# Designing a nanobody against an ArsR family transcriptional regulator

Target, a bacterial ArsR family transcriptional regulator: MAIIQQVEQPIDIPSTKAYAHLFHTLGDPTRLAIVQHLASGEHRVRDLRQHMGLAQSTVSKHVSYLVECGLLTARIEGRSTWYSLADPALLRTLISATEKVLEATGKPARLGPHLHKSGVLPSTSESSAAATHLGGK

Starting nanobody (the binder), numbered sequentially along the chain: QVQLVESGGGLVQAGGSLRLSCAASGFRFSRYVIYWYRQAPGKEREWVAAINGDGSDIEYADSVKGRFTISRDNAKNTVYLQMNSLKPEDTAVYYCYVDLGEDYWGQGTQVTVSA

All structures and outcomes here are computed predictions, unverified by experiment.

## Step 1: R31N

Problem: Binder Arg31, in CDR1, lies against target Val67, Glu68 and Gly70 and hydrogen-bonds to the backbones of Glu68 and Cys69. How does the R31N variant bind compared with the starting design?

Solution: It is predicted to bind about as well. The nanobody adopts a different pose, with Asn31 hydrogen-bonding to target Glu42, so the tie does not show that the two side chains are interchangeable. The starting sequence remains the working design.

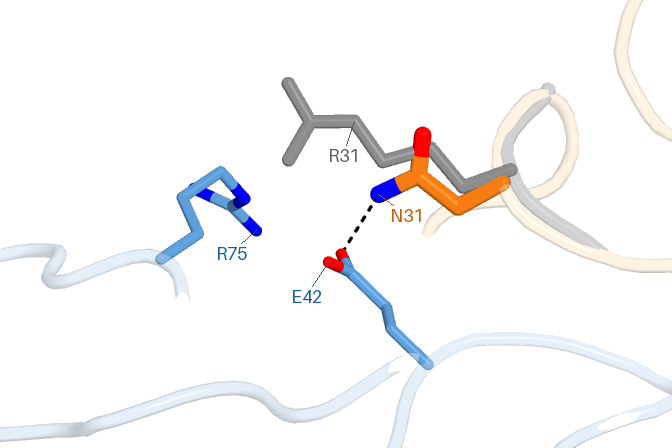
R31N with target Glu42 and Arg75 (blue), the old side chain in gray and the new in orange, with the old binder laid onto the new pose. In every panel, a dashed line is a polar contact in that particular model; a bond that most other predictions lack is treated as absent in the text.

## Step 2: Y35K

Problem: Binder Tyr35, in CDR1, hydrogen-bonds to target Thr81. What does Y35K do to affinity?

Solution: It raises predicted affinity greatly. Lys35 bonds instead to the backbone of target Arg79, probably because its flexible, positive side chain suits a carbonyl in that loop. Binder Tyr32 adds a hydrogen bond to target Ser64, while binder Arg28 loses its backbone bond to target Glu68. Y35K joins the working design.

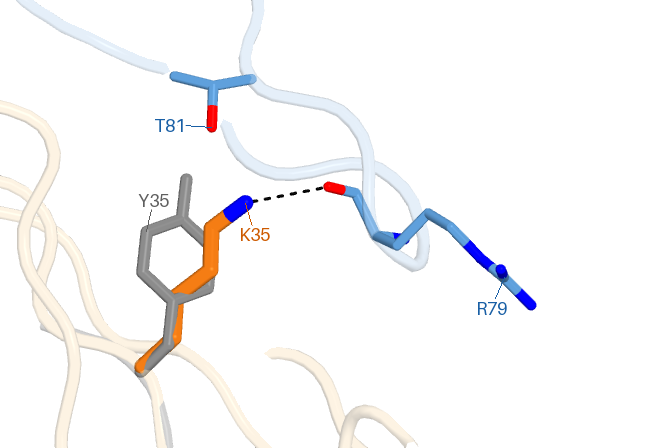
Y35K with target Arg79 and Thr81.

## Step 3: D57R

Problem: Binder Asp57, in CDR2, rests on target Arg75 and Ile76 and hydrogen-bonds to the Ile76 backbone. Would binding be better or worse after D57R?

Solution: Far worse, the prediction suggests. No reliable binding arrangement emerges. A long, positive side chain beside target Arg75 plausibly brings both crowding and repulsion. Asp57 stays.

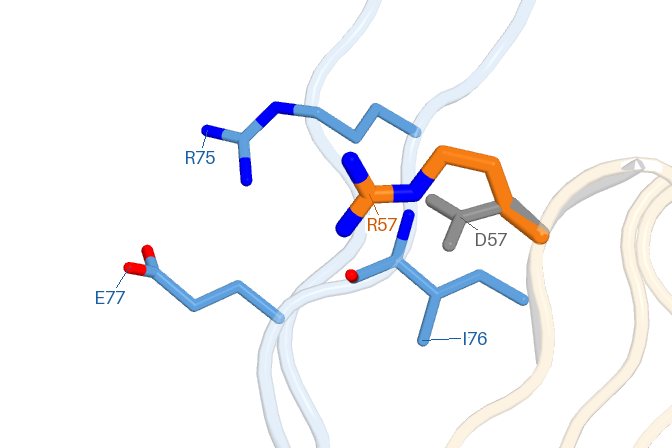
D57R with target Arg75, Ile76 and Glu77, the variant laid onto the earlier design's pose.

## Step 4: N52S

Problem: Binder Asn52, in CDR2, hydrogen-bonds to the backbone of target Ala74 and leans on Ile76. With N52S, would the binder hold on more firmly?

Solution: No, it is expected to hold less firmly. Ser52 only grazes those two residues and seems too short to bond to the strand's backbone. Binder Arg28 regains its bond to target Glu68, but the mutation is dropped.

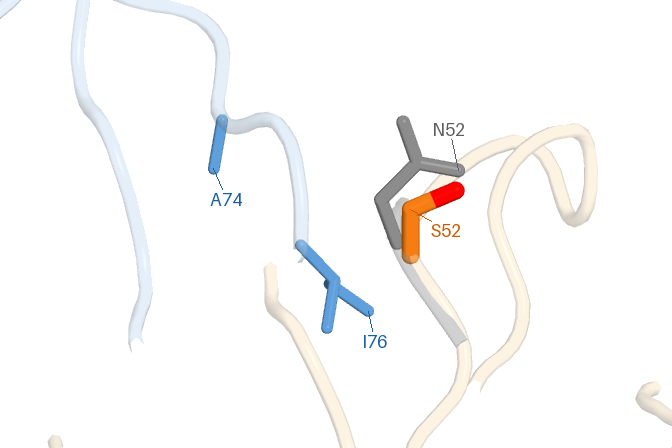
N52S with target Ala74 and Ile76.

## Step 5: I51E and D99E

Problem: Binder Ile51, in CDR2, brushes target Ile76, and binder Asp99, in CDR3, brushes target Ser60. How does binding shift, if at all, with I51E and D99E together?

Solution: Predicted binding shifts sharply downward. Glu51 still makes little contact. Glu99 reaches and hydrogen-bonds to Ser60, but binder Tyr32 and Leu100 each lose a bond to target Ser64. Position 51 usually faces the nanobody's core, where a charge would be costly, though neither mutation can be blamed alone. Both are discarded.

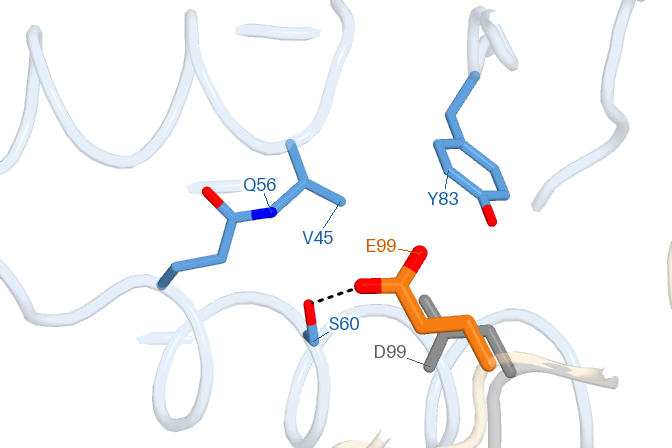
D99E with target Val45, Gln56, Ser60 and Tyr83.

## Step 6: Y32A

Problem: Binder Tyr32, in CDR1, covers Ser64, Val67 and Glu68 on a target helix, hydrogen-bonding to Glu68 and to both the side chain and backbone of Ser64. Is Y32A an improvement or a regression?

Solution: A large predicted regression. Ala32 keeps no stable contact, and binder Arg31 loses its bond to the backbone of target Cys69. A methyl group evidently replaces neither the ring's surface nor its hydroxyl. Tyr32 stays.

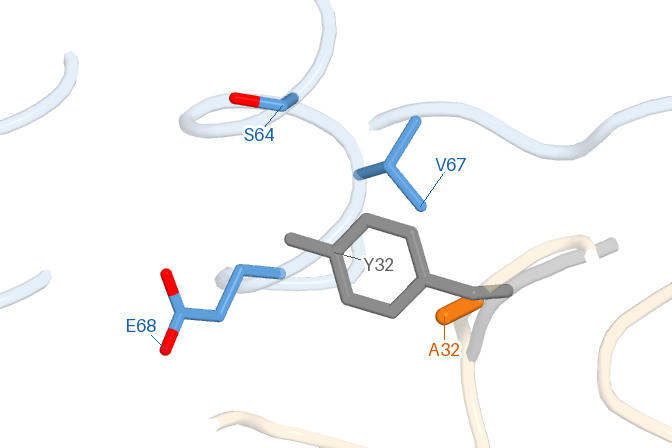
Y32A with target Ser64, Val67 and Glu68.

## Step 7: Y32W

Problem: The same binder Tyr32, which contacts target Ser64, Val67 and Glu68, now becomes tryptophan. How does the Y32W variant bind compared with the working design?

Solution: It is predicted to bind more weakly. Trp32 covers the same residues and bonds to Glu68, but both hydrogen bonds to Ser64 disappear. An aromatic ring seems to do part of the job, with tyrosine's hydroxyl fitting the helix better. Tyr32 is retained.

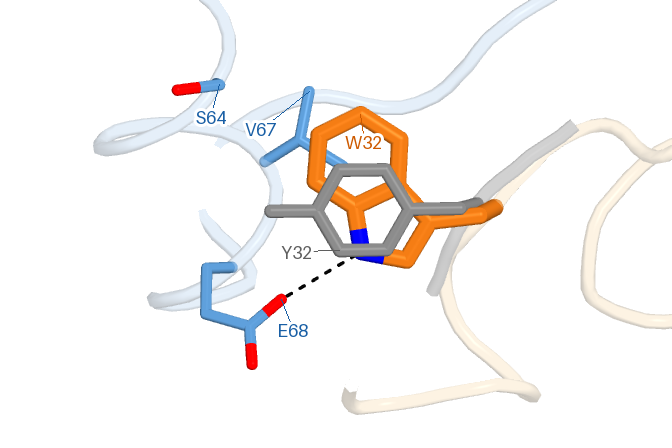
Y32W with target Ser64, Val67 and Glu68.

## Step 8: N52Y

Problem: Binder Asn52 bonds to the backbone of target Ala74 and touches Ile76. What does N52Y do to affinity?

Solution: It lowers predicted affinity greatly, and no convincing complex forms. The ring is probably too bulky to fit against this strand. Since serine also fares worse, asparagine appears to have the length this position needs, and it stays.

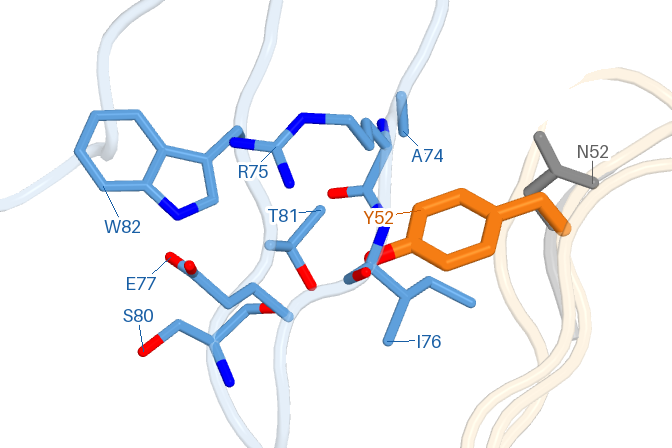
N52Y with target Ala74 through Glu77 and Ser80 through Trp82, the variant laid onto the earlier design's pose.

## Step 9: R31A

Problem: Binder Arg31 spans target Val67, Glu68 and Gly70, with backbone partners at Glu68 and Cys69. Would the nanobody bind better or worse after R31A?

Solution: Worse, according to the model. The pose shifts, leaving Ala31 against target Ser64 and Val67. Binder Arg28 moves from target Glu68 to Ser64 and Tyr65, and binder Tyr32 loses its bonds to Ser64. Arginine probably holds this pose by capping the helix end, although the asparagine variant finds a comparable alternative. Arg31 stays.

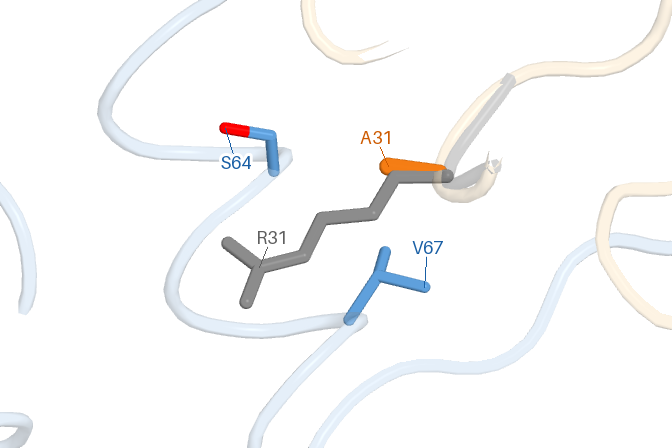
R31A with target Ser64 and Val67, the old binder laid onto the new pose.

## Step 10: E59S

Problem: Binder Glu59, in CDR2, sits against target Ile76 and Glu77. With E59S, would the binder grip the target more firmly?

Solution: Yes, a firmer grip is predicted. Ser59 keeps the Ile76 contact, settles against target Gly78 and hydrogen-bonds to its backbone. That new bond to the loop is a likely source of the gain. E59S enters the working design.

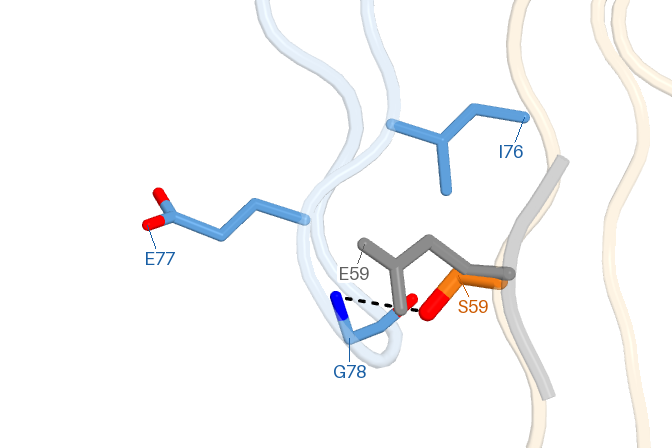
E59S with target Ile76, Glu77 and Gly78.

## Step 11: F29N

Problem: Binder Phe29, in CDR1, has no lasting contact with the target. How does binding shift, if at all, with F29N?

Solution: It shifts downward in the prediction. Asn29 makes no lasting contact either, so the interface offers no explanation. Phenylalanine here commonly tucks into the nanobody and may brace CDR1. The mutation is set aside.

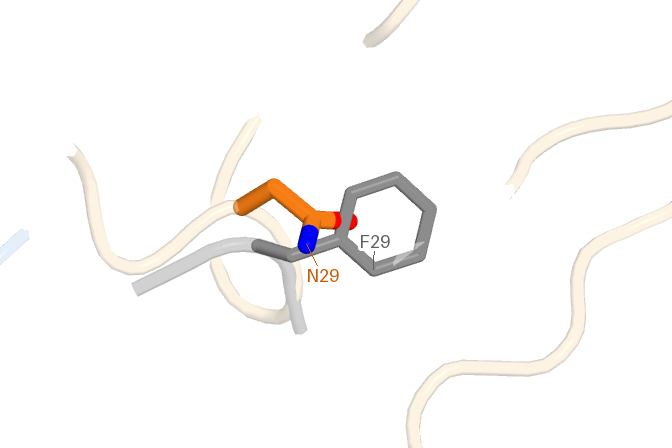
F29N, with no target residue close enough to be drawn.

## Step 12: D57S and L100Q

Problem: Binder Asp57 touches target Arg75 and Ile76 and bonds to the Ile76 backbone. Binder Leu100, in CDR3, bonds through its own backbone to target Ser64. Are D57S and L100Q together an improvement or a regression?

Solution: A predicted improvement. Ser57 preserves the Arg75 contact and the Ile76 backbone bond, suggesting that a negative charge is unnecessary there. Gln100 hydrogen-bonds to target Glu68 instead, its amide being a natural partner for a carboxylate. The gain comes despite binder Arg31 losing its bond to target Cys69 and binder Tyr32 keeping only its bond to the backbone at target Ser64. Neither mutation is tested alone, and both join the working design.

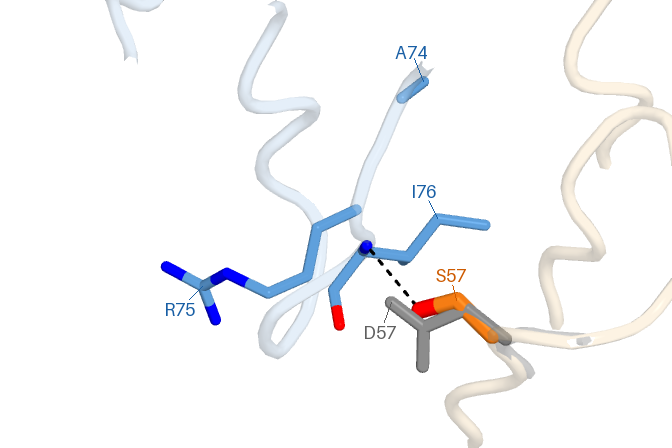
D57S with target Ala74, Arg75 and Ile76.

## Step 13: K35G

Problem: Binder Lys35 hydrogen-bonds to the backbone of target Arg79. How does the K35G variant bind compared with the working design?

Solution: Its computed binding is weaker. Gly35 makes no stable contact, and binder Gln100 loses its bond to target Glu68. Bonds gained elsewhere, including binder Asp99 to target Thr81, do not compensate. Lysine's advantage over tyrosine therefore seems to involve reaching the loop, beyond simply clearing space. Lys35 stays.

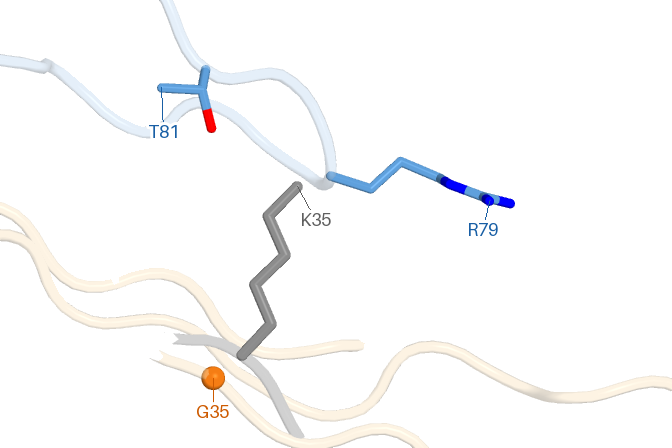
K35G with target Arg79 and Thr81.

## Step 14: S59E

Problem: Binder Ser59 touches target Ile76 and Gly78 and bonds to the Gly78 backbone. What does the reverse mutation, S59E, do to affinity?

Solution: It leaves predicted affinity about unchanged. Unlike before step 10, Glu59 now makes the Gly78 backbone bond too, while also touching target Glu77. That bond may matter more than which residue supplies it, and the mutations from step 12 may have changed the setting. The working design keeps Ser59.

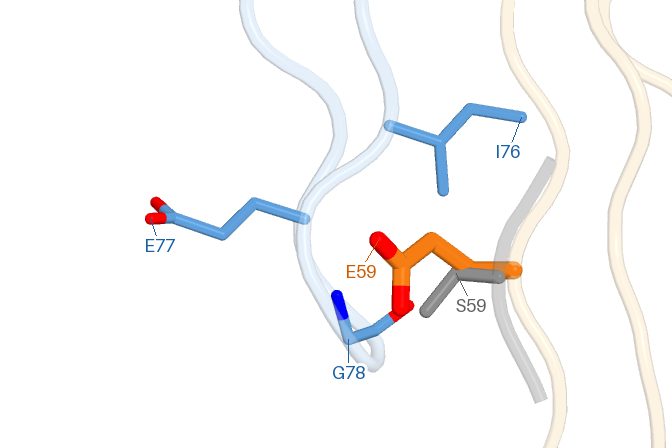
S59E with target Ile76, Glu77 and Gly78.

## Step 15: R31G and Y32L

Problem: Binder Arg31 bonds to the backbone of target Glu68 and touches Gly70. Binder Tyr32 rests on target Val67 and Glu68, bonding to Glu68 and the Ser64 backbone. Would binding be better or worse after R31G and Y32L together?

Solution: Much worse, as modelled. Both new residues merely skim the helix, and binder Arg28 and Gln100 lose their bonds to Glu68. Neither replacement side chain can hydrogen-bond, which probably undoes the hold on this helix, though their separate effects are unknown. Both are dropped.

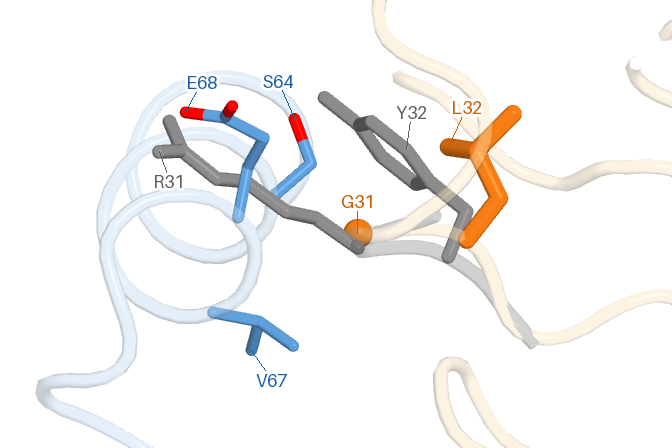
R31G and Y32L with target Ser64, Val67 and Glu68, the old binder laid onto the new pose.

## Step 16: F27Y

Problem: Binder Phe27, in CDR1, makes only glancing contact with target Glu68. With F27Y, would the binder hold the target more firmly?

Solution: No, far less firmly in the prediction. Tyr27 has no stable target contact. Binder Arg28 and Gln100 lose their bonds to Glu68, and binder Tyr32 no longer rests on it. The added hydroxyl may disturb how CDR1 sits, an indirect effect that new bonds elsewhere fail to offset. Phe27 stays.

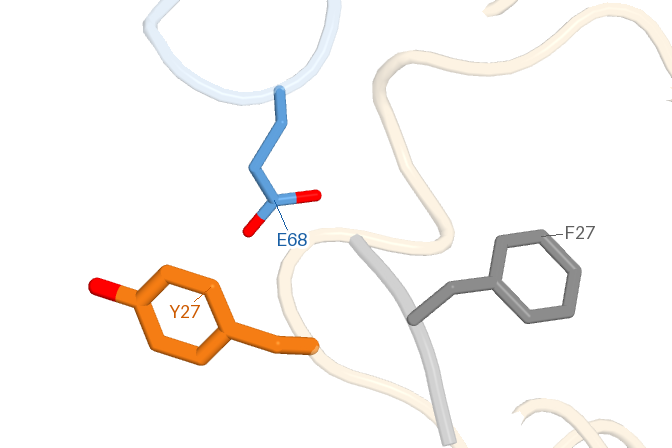
F27Y with target Glu68.

## The final design

The best design overall comes from step 12 and carries Y35K, D57S, E59S and L100Q. It is predicted to bind far better than the start, with a confidently modelled interface.

Final sequence: QVQLVESGGGLVQAGGSLRLSCAASGFRFSRYVIKWYRQAPGKEREWVAAINGDGSSISYADSVKGRFTISRDNAKNTVYLQMNSLKPEDTAVYYCYVDQGEDYWGQGTQVTVSA

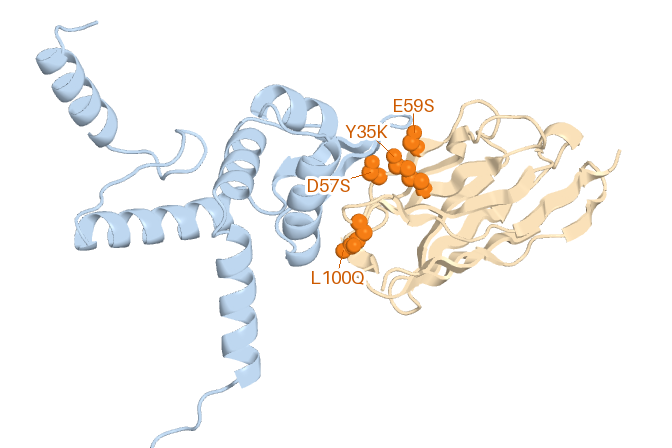
The whole final complex, with the target pale blue, the binder pale orange and side chains that differ from the start as orange spheres.

## What this target wants from a binder

The predictions favor a binder that holds two patches, largely through hydrogen bonds to the target's backbone. At the helix bearing target Ser64, Val67 and Glu68, they favor binder Tyr32 for its ring and hydroxyl, and Arg31 for its reach to the helix end. Binder Arg28 and Gln100 add bonds to Glu68.

Along the strand and loop from target Ala74 to Arg79, they favor a long, positive Lys35, a compact amide at binder position 52 and a small polar residue at 57. Serine or glutamate can serve at 59 when it bonds to the Gly78 backbone. Binder Val33 and Ala50 provide small nonpolar surfaces for target Ile76, while framework Trp47 rests on target Gly78 and Arg79.

The predictions argue against tyrosine at binder position 52, arginine at 57, the paired glutamates at 51 and 99, and cutting back the side chains at 31, 32, 35 or 52. They also favor leaving Phe27 and Phe29 in place, since residues that hardly meet the target may still shape the loop that does.